Student: Which surface of the target does this nanobody cover? The target is a Complex 1 LYR protein domain-containing protein from Closterium.

Target sequence: MPPPAPAQVLSLYRTLLREARRFQNYNIRHYAARRIHEGFAENRGMADPVKVEAAYEEGVRSLAVVRRQVVVCNMYAAPQPSVMEVDQPMARHSS

Starting nanobody: QVQLQESGGGLVQAGGSLRLSCAASGSNLDYYEIGWYRQAPGKEREQVAGILSLGLTRYADSVKGRFTISRDNDTVYLQMNSLKPEDTAVYYCAAEDILDEGPNGESFYWGQGTQVTVSS

A model of the two together, with the target as the first chain:
């Protein structure tokens, strides 16, 4: 598989953030954006074409997941944004 | 919300170089694309180049290989080499909030523009 061009990577990153934009709840939206950003930052500077292609394909799969999550979250959005408890990693376990 | 100040425009001979600067100020630019657009008289405004926070860049085909966008903190630069008379336009710095809409549904913020004139 040929590795994605830099412009394709940028386009995917923009697309993921624009899908995350559709989360009505601010905290959920910014959590999703942070996860997207961290995923791309982990792969920044990656030179191995096989690893670059695999990371890109994972990003494409994540797009479908985000699109589905947006629909579900917005359907059940509450006036009180306590949704932070649903998907937040808890750091307390390490110490 | 976001304020943009361009500098570096001017008059230059064909084949010459200019460097545009855009100082961005605002509360949070984490998920913005900051870039340069240009508008020649009688033409529609077009994106010339854009850069995201992770250093991902894109360019219009008409400037690829001649223009380079870069970012240092909250300042974005456009290095323009091998300038042609066709590059004559008002150049605008713009910031697009990809993640959040502004209070009025706005997601684009514009500078005042800087004139670039390339003489033959």
């Amino acid at each position: 598989m040929p590795p994605p061009a830099p412009a394709q990577v940028l386009s995917l990153y923009r697309t993921l953030l624009r899908e995350a934009r559709r989360f009505q709840n601010y905290n959920i939206r910014h959590y999703a954006a942070r996860r997207i950003h961290e995923g791309f930052a982990e792969n920044r500077g990656m030179a191995d074409p096989v690893k670059v292609e695999a990371a890109y394909e994972e990003g494409v799969r994540s797009l479908a997941v985000v699109r589905r999550q947006v629909v579900v979250c917005n359907m059940y959005a509450a006036p009180q944004p306590s949704v932070m408890e649903v998907d937040q990693p808890m750091a307390r376990h390490s110490s | 919300q976001v304020q943009l100040q361009e500098s570096g425009g001017g008059l230059v001979q064909a084949g010459g170089s200019l460097r545009l600067s855009c100082a961005a100020s605002g509360s949070n630019l984490d998920y913005y694309e900051i870039g340069w657009y240009r508008q020649a008289p009688g033409k529609e405004r077009e994106q010339v180049a854009g850069i995201l926070s992770l250093g991902l860049t894109r360019y219009a085909d008409s400037v690829k290989g001649r223009f380079t966008i870069s970012r240092d903190n909250d300042t974005v630069y456009l290095q323009m080499n091998s300038l042609k008379p066709e590059d004559t336009a008002v150049y605008y710095c713009a910031a697009e909030d990809i993640l959040d809409e502004g209070p009025n549904g706005e997601s684009f913020y514009w500078g005042q523009g800087t004139q670039v004139t390339v003489s033959s």

Tutor: A mostly helical face, where the target's L10, Y13, L17 and F40 lie among arginines such as R14, R18, R21 and R29. Numbering is sequential along each chain, with no antibody scheme. The structures and binding outcomes are all predictions, with no measurements behind them.

Student: The first candidate is D100->Y, in CDR3. What does the aspartate touch, and what happens?

Tutor: D100 forms a salt bridge with target R29 and a hydrogen bond to H30. The candidate is predicted to bind worse. Tyrosine touches both and keeps the hydrogen bond, but the salt bridge goes, as do the loop's backbone bonds to target R21. A negative charge probably suits this spot.

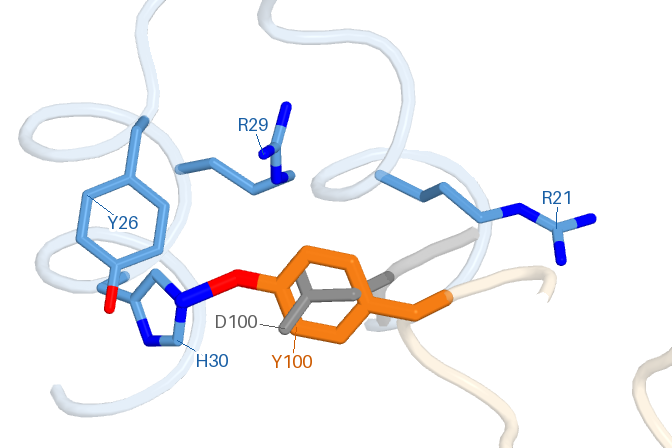
D100->Y near target R21, R29 and H30, with the old side chain gray, the new one orange and target residues blue. Dashes in these pictures mark polar contacts in a single prediction; a bond that most other predictions lack is treated as absent in the text.

Student: What about I98->F? This CDR3 isoleucine rests against target R14, L17 and R18, and its backbone bonds to R21.

Tutor: It is predicted to bind better, and becomes the parent sequence. F98 keeps the packing without that backbone bond, while binder E96 gains a salt bridge to target R21. The ring may cover the leucine and the nonpolar arginine stems more fully.

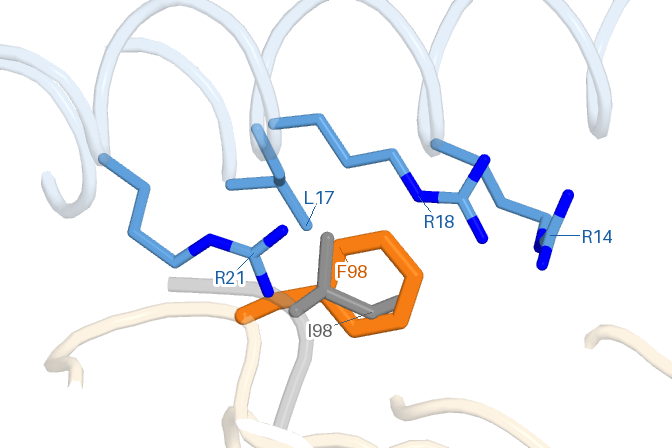
I98->F beside target R14, L17, R18 and R21.

Student: Next door, L99 touches target H30 and makes a backbone bond to R29. How does L99->R fare?

Tutor: That candidate is predicted to bind far worse. No reliable bound arrangement emerges, so there are no contacts to interpret. Repulsion from the target's arginines is a plausible cause.

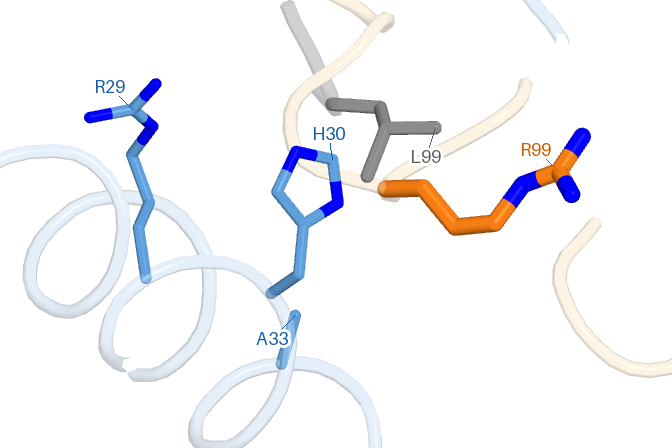
L99->R beside target R29, H30 and A33.

Student: And F98->L, where the ring lies on target R14, L17 and R18?

Tutor: Predicted binding is worse. Leucine reaches the same residues, but binder E96 loses its bridge to target R21. The smaller side chain may support the loop differently.

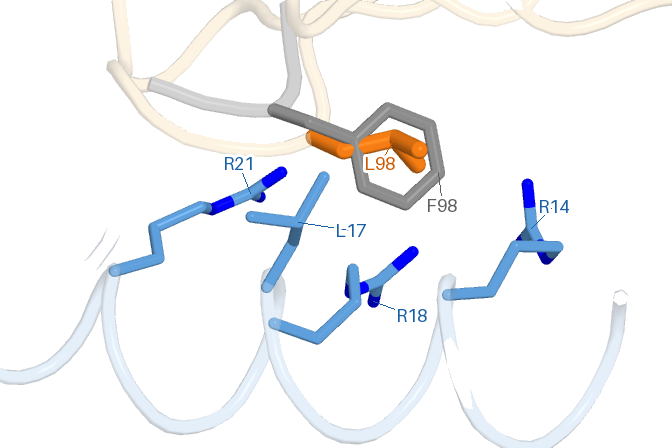
F98->L among target R14, L17, R18 and R21.

Student: In CDR2, L52 sits against target L10 and Y13. What does L52->F do?

Tutor: This one is predicted to bind better, so F52 joins F98 in the parent sequence. The ring keeps both contacts and also reaches target R14. That extra packing seems to outweigh a lost hydrogen bond from binder S53 to target Y13.

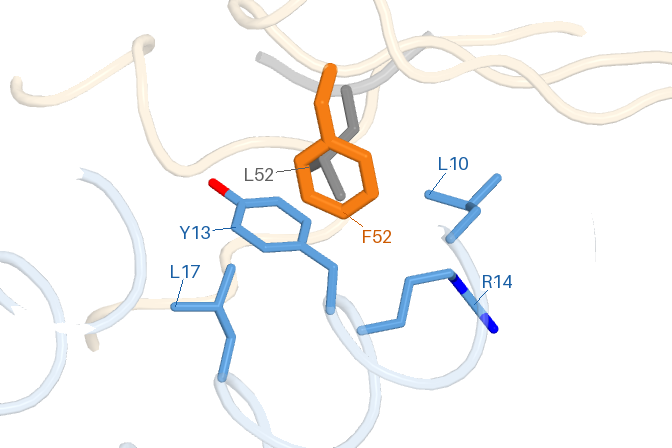
L52->F beside target L10, Y13, R14 and L17.

Student: F52->Y adds a hydroxyl to that ring, amid target L10, Y13 and R14. What follows?

Tutor: The candidate is predicted to bind far worse. Tyrosine keeps the packing and even hydrogen-bonds to target R14, so the contacts don't explain the drop. Perhaps burying the hydroxyl costs more than its bond repays.

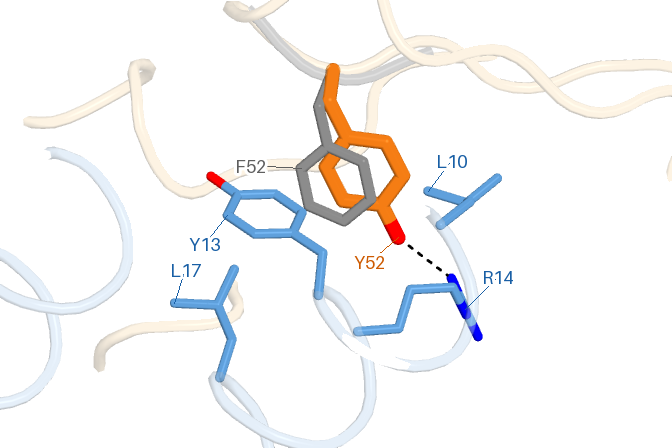
F52->Y beside target L10, Y13, R14 and L17.

Student: What about F98->D, putting an acid where the ring meets target R14, L17 and R18?

Tutor: It is predicted to bind far worse, and the nanobody cannot be placed with confidence. Despite the nearby arginines, this position apparently needs nonpolar bulk more than an opposite charge.

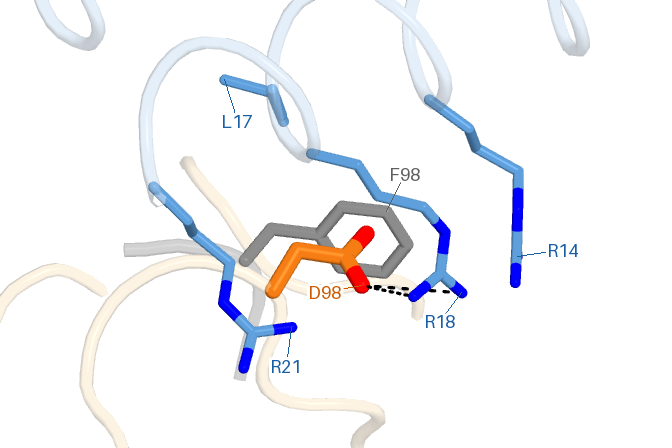
F98->D near target R14, L17, R18 and R21.

Student: How does F98->L fare on that same patch with F52 present?

Tutor: Here it is predicted to bind far worse. Leucine keeps the ring's partners, but binder E96 again loses target R21, and binder L54 loses target F40. The effect may spread beyond CDR3.

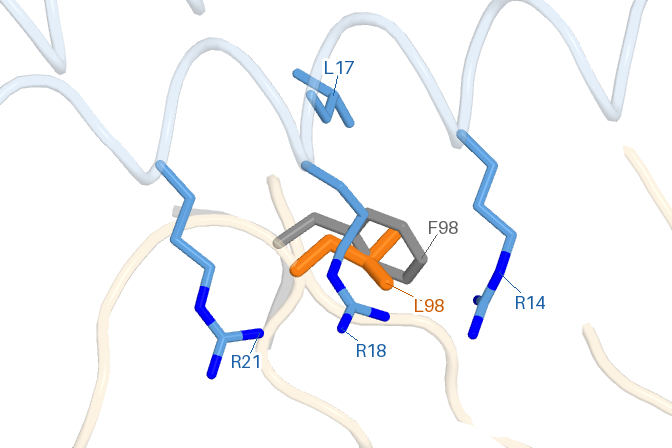
F98->L with target R14, L17, R18 and R21.

Student: F108, in CDR3, has no steady contact with the target. What about F108->Q?

Tutor: Predicted binding is about the same, and the parent sequence keeps F108. Glutamine makes no lasting contact either, which probably explains the indifference.

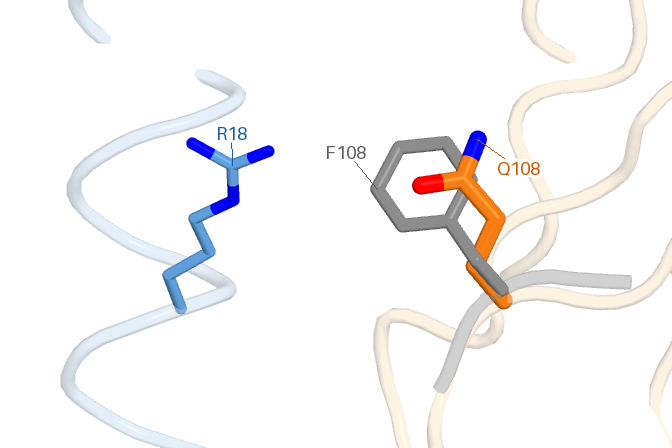
F108->Q with target R18.

Student: CDR2's R58 touches target L10 and R14, bringing two positive charges together. What does R58->Y give?

Tutor: A candidate predicted to bind better, which becomes the parent sequence. Tyrosine keeps both contacts, and the binder's framework Q47 gains a hydrogen bond to target R14, though binder E96 loses its bridge there. Removing repulsion while preserving packing is the likely benefit.

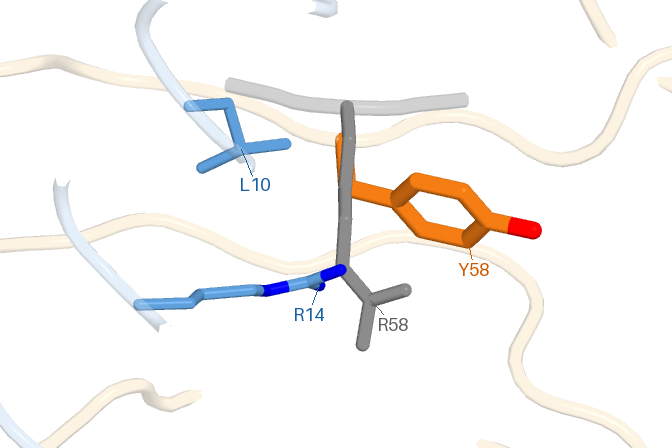
R58->Y beside target L10 and R14.

Student: E33, in CDR1, forms a salt bridge with target R14. And E33->D?

Tutor: It is predicted to bind far worse. The bridge survives, but binder Q47 loses its bond to R14, and binder Y31 leaves target R34. The shorter acid may reach its partner only by disturbing the surrounding fit.

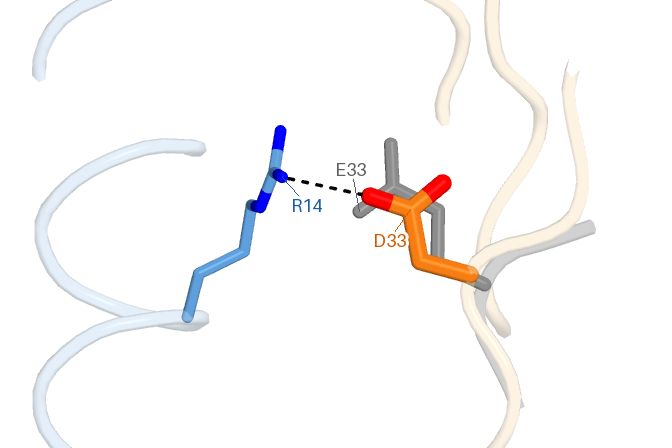
E33->D beside target R14.

Student: Y58->F removes the hydroxyl from the ring on target L10 and R14. Does that matter?

Tutor: The prediction is essentially unchanged, and Y58 stays. Phenylalanine makes the same contacts, suggesting that the hydroxyl adds little.

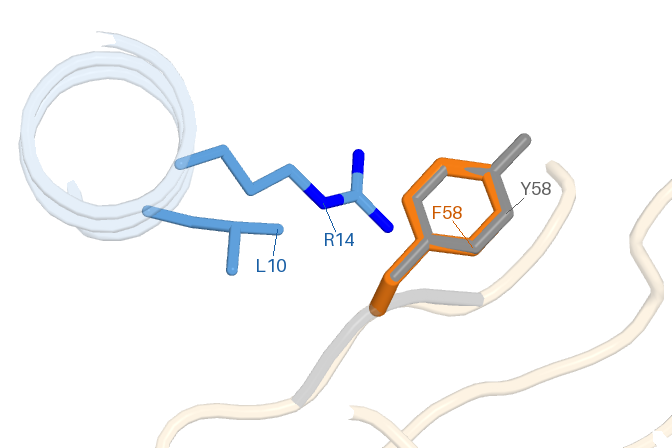
Y58->F beside target L10 and R14.

Student: CDR3's S107 only grazes target R21. What comes of S107->Y?

Tutor: It is predicted to bind about as well, so S107 remains. Tyrosine leans on R21, but binder E101 loses its contact there and binder Y31 loses target R34. The changes may cancel.

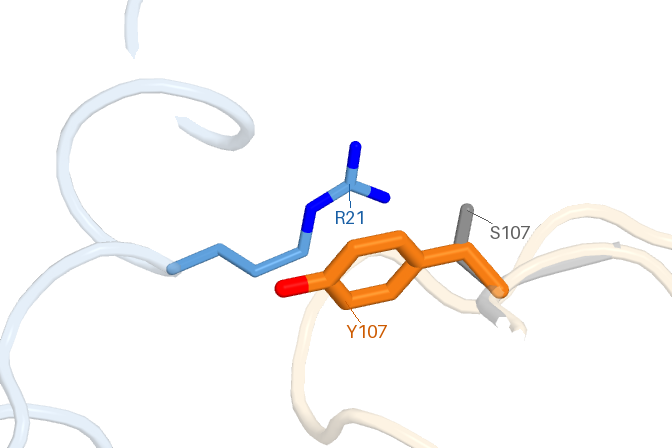
S107->Y beside target R21.

Student: CDR2's L54 nestles among target Y13, H37, F40, A41 and R44, with a backbone bond to R44. What about L54->Y?

Tutor: Far worse binding is predicted. Tyrosine keeps the backbone bond and touches target H37 and A41, but loses the other packing. It is probably too long and rigid for this hollow.

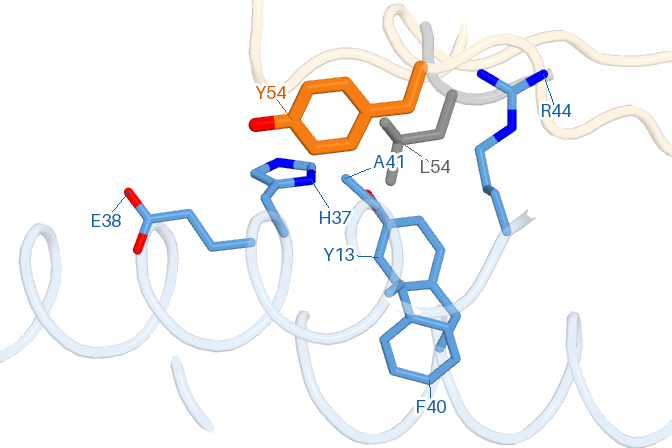
L54->Y among target Y13, H37, F40, A41 and R44.

Student: With Y58 in place, what does F98->L do at target R14, L17 and R18?

Tutor: It is predicted to bind worse. Leucine holds L17 and R18 but no longer reaches R14. It trails phenylalanine in all three parent sequences, which suggests that the ring's broad surface matters.

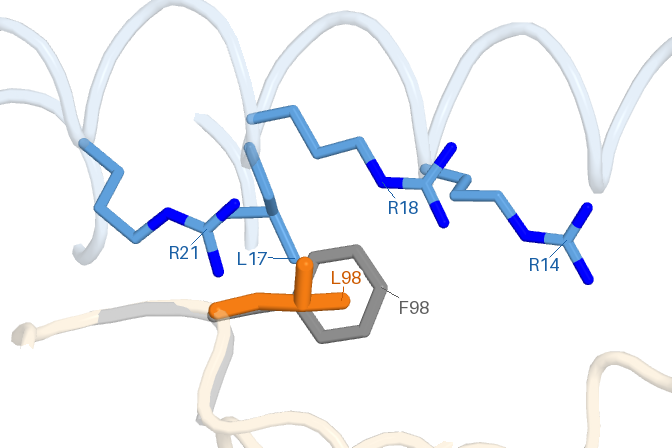
F98->L near target R14, L17, R18 and R21.

Student: And L54->S, in the hollow lined by target Y13, H37, F40, A41 and R44?

Tutor: This candidate is predicted to bind far worse. Serine merely brushes H37, and binder D100 loses its hydrogen bond to target H30. Taken with tyrosine, this suggests that the hollow selects for both shape and nonpolar character.

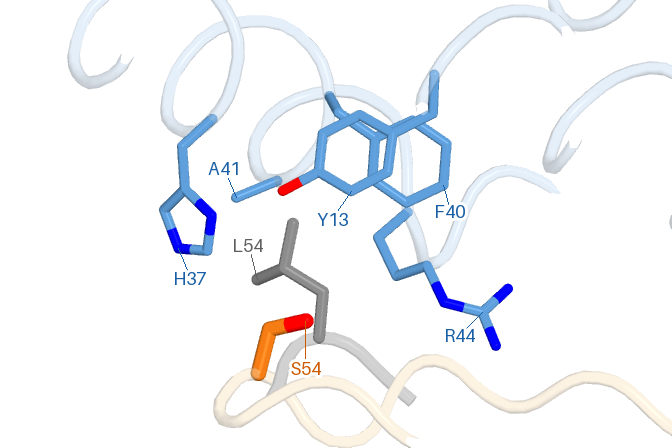
L54->S among target Y13, H37, F40, A41 and R44.

Student: Which design comes out best overall?

Tutor: The one carrying I98->F, L52->F and R58->Y. It is predicted to bind far better than the start, with a confidently modelled interface.

Its sequence: QVQLQESGGGLVQAGGSLRLSCAASGSNLDYYEIGWYRQAPGKEREQVAGIFSLGLTYYADSVKGRFTISRDNDTVYLQMNSLKPEDTAVYYCAAEDFLDEGPNGESFYWGQGTQVTVSS

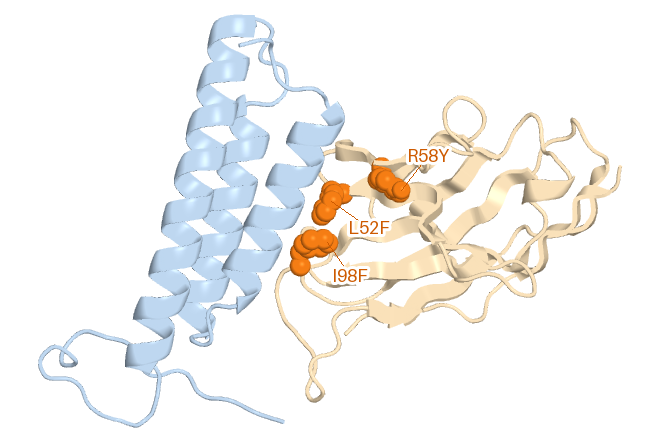
The final complex, with the target pale blue, the binder pale orange and the side chains that differ from the start as orange spheres.

Student: So what does this target want from a binder?

Tutor: The predictions favor aromatic rings around target R14: phenylalanine at binder positions 52 and 98, and tyrosine or phenylalanine at 58. They favor leucine at 54, in the hollow by target F40, and keeping L99. Acids meet the target's arginines, with binder E33 paired to R14, E96 to R18 and R21, and D100 to R29, though no edit tests E96.

They disfavor positive charge at binder positions 58 and 99, a hydroxyl on the ring at 52, a shorter acid at 33, and tyrosine replacing the acid at 100. Smaller or acidic side chains at 98 also fare worse, as do tyrosine and serine at 54, while the edits at 107 and 108 make little difference. On this arginine-rich face, the predictions reward close nonpolar packing, with acids where their position and reach fit.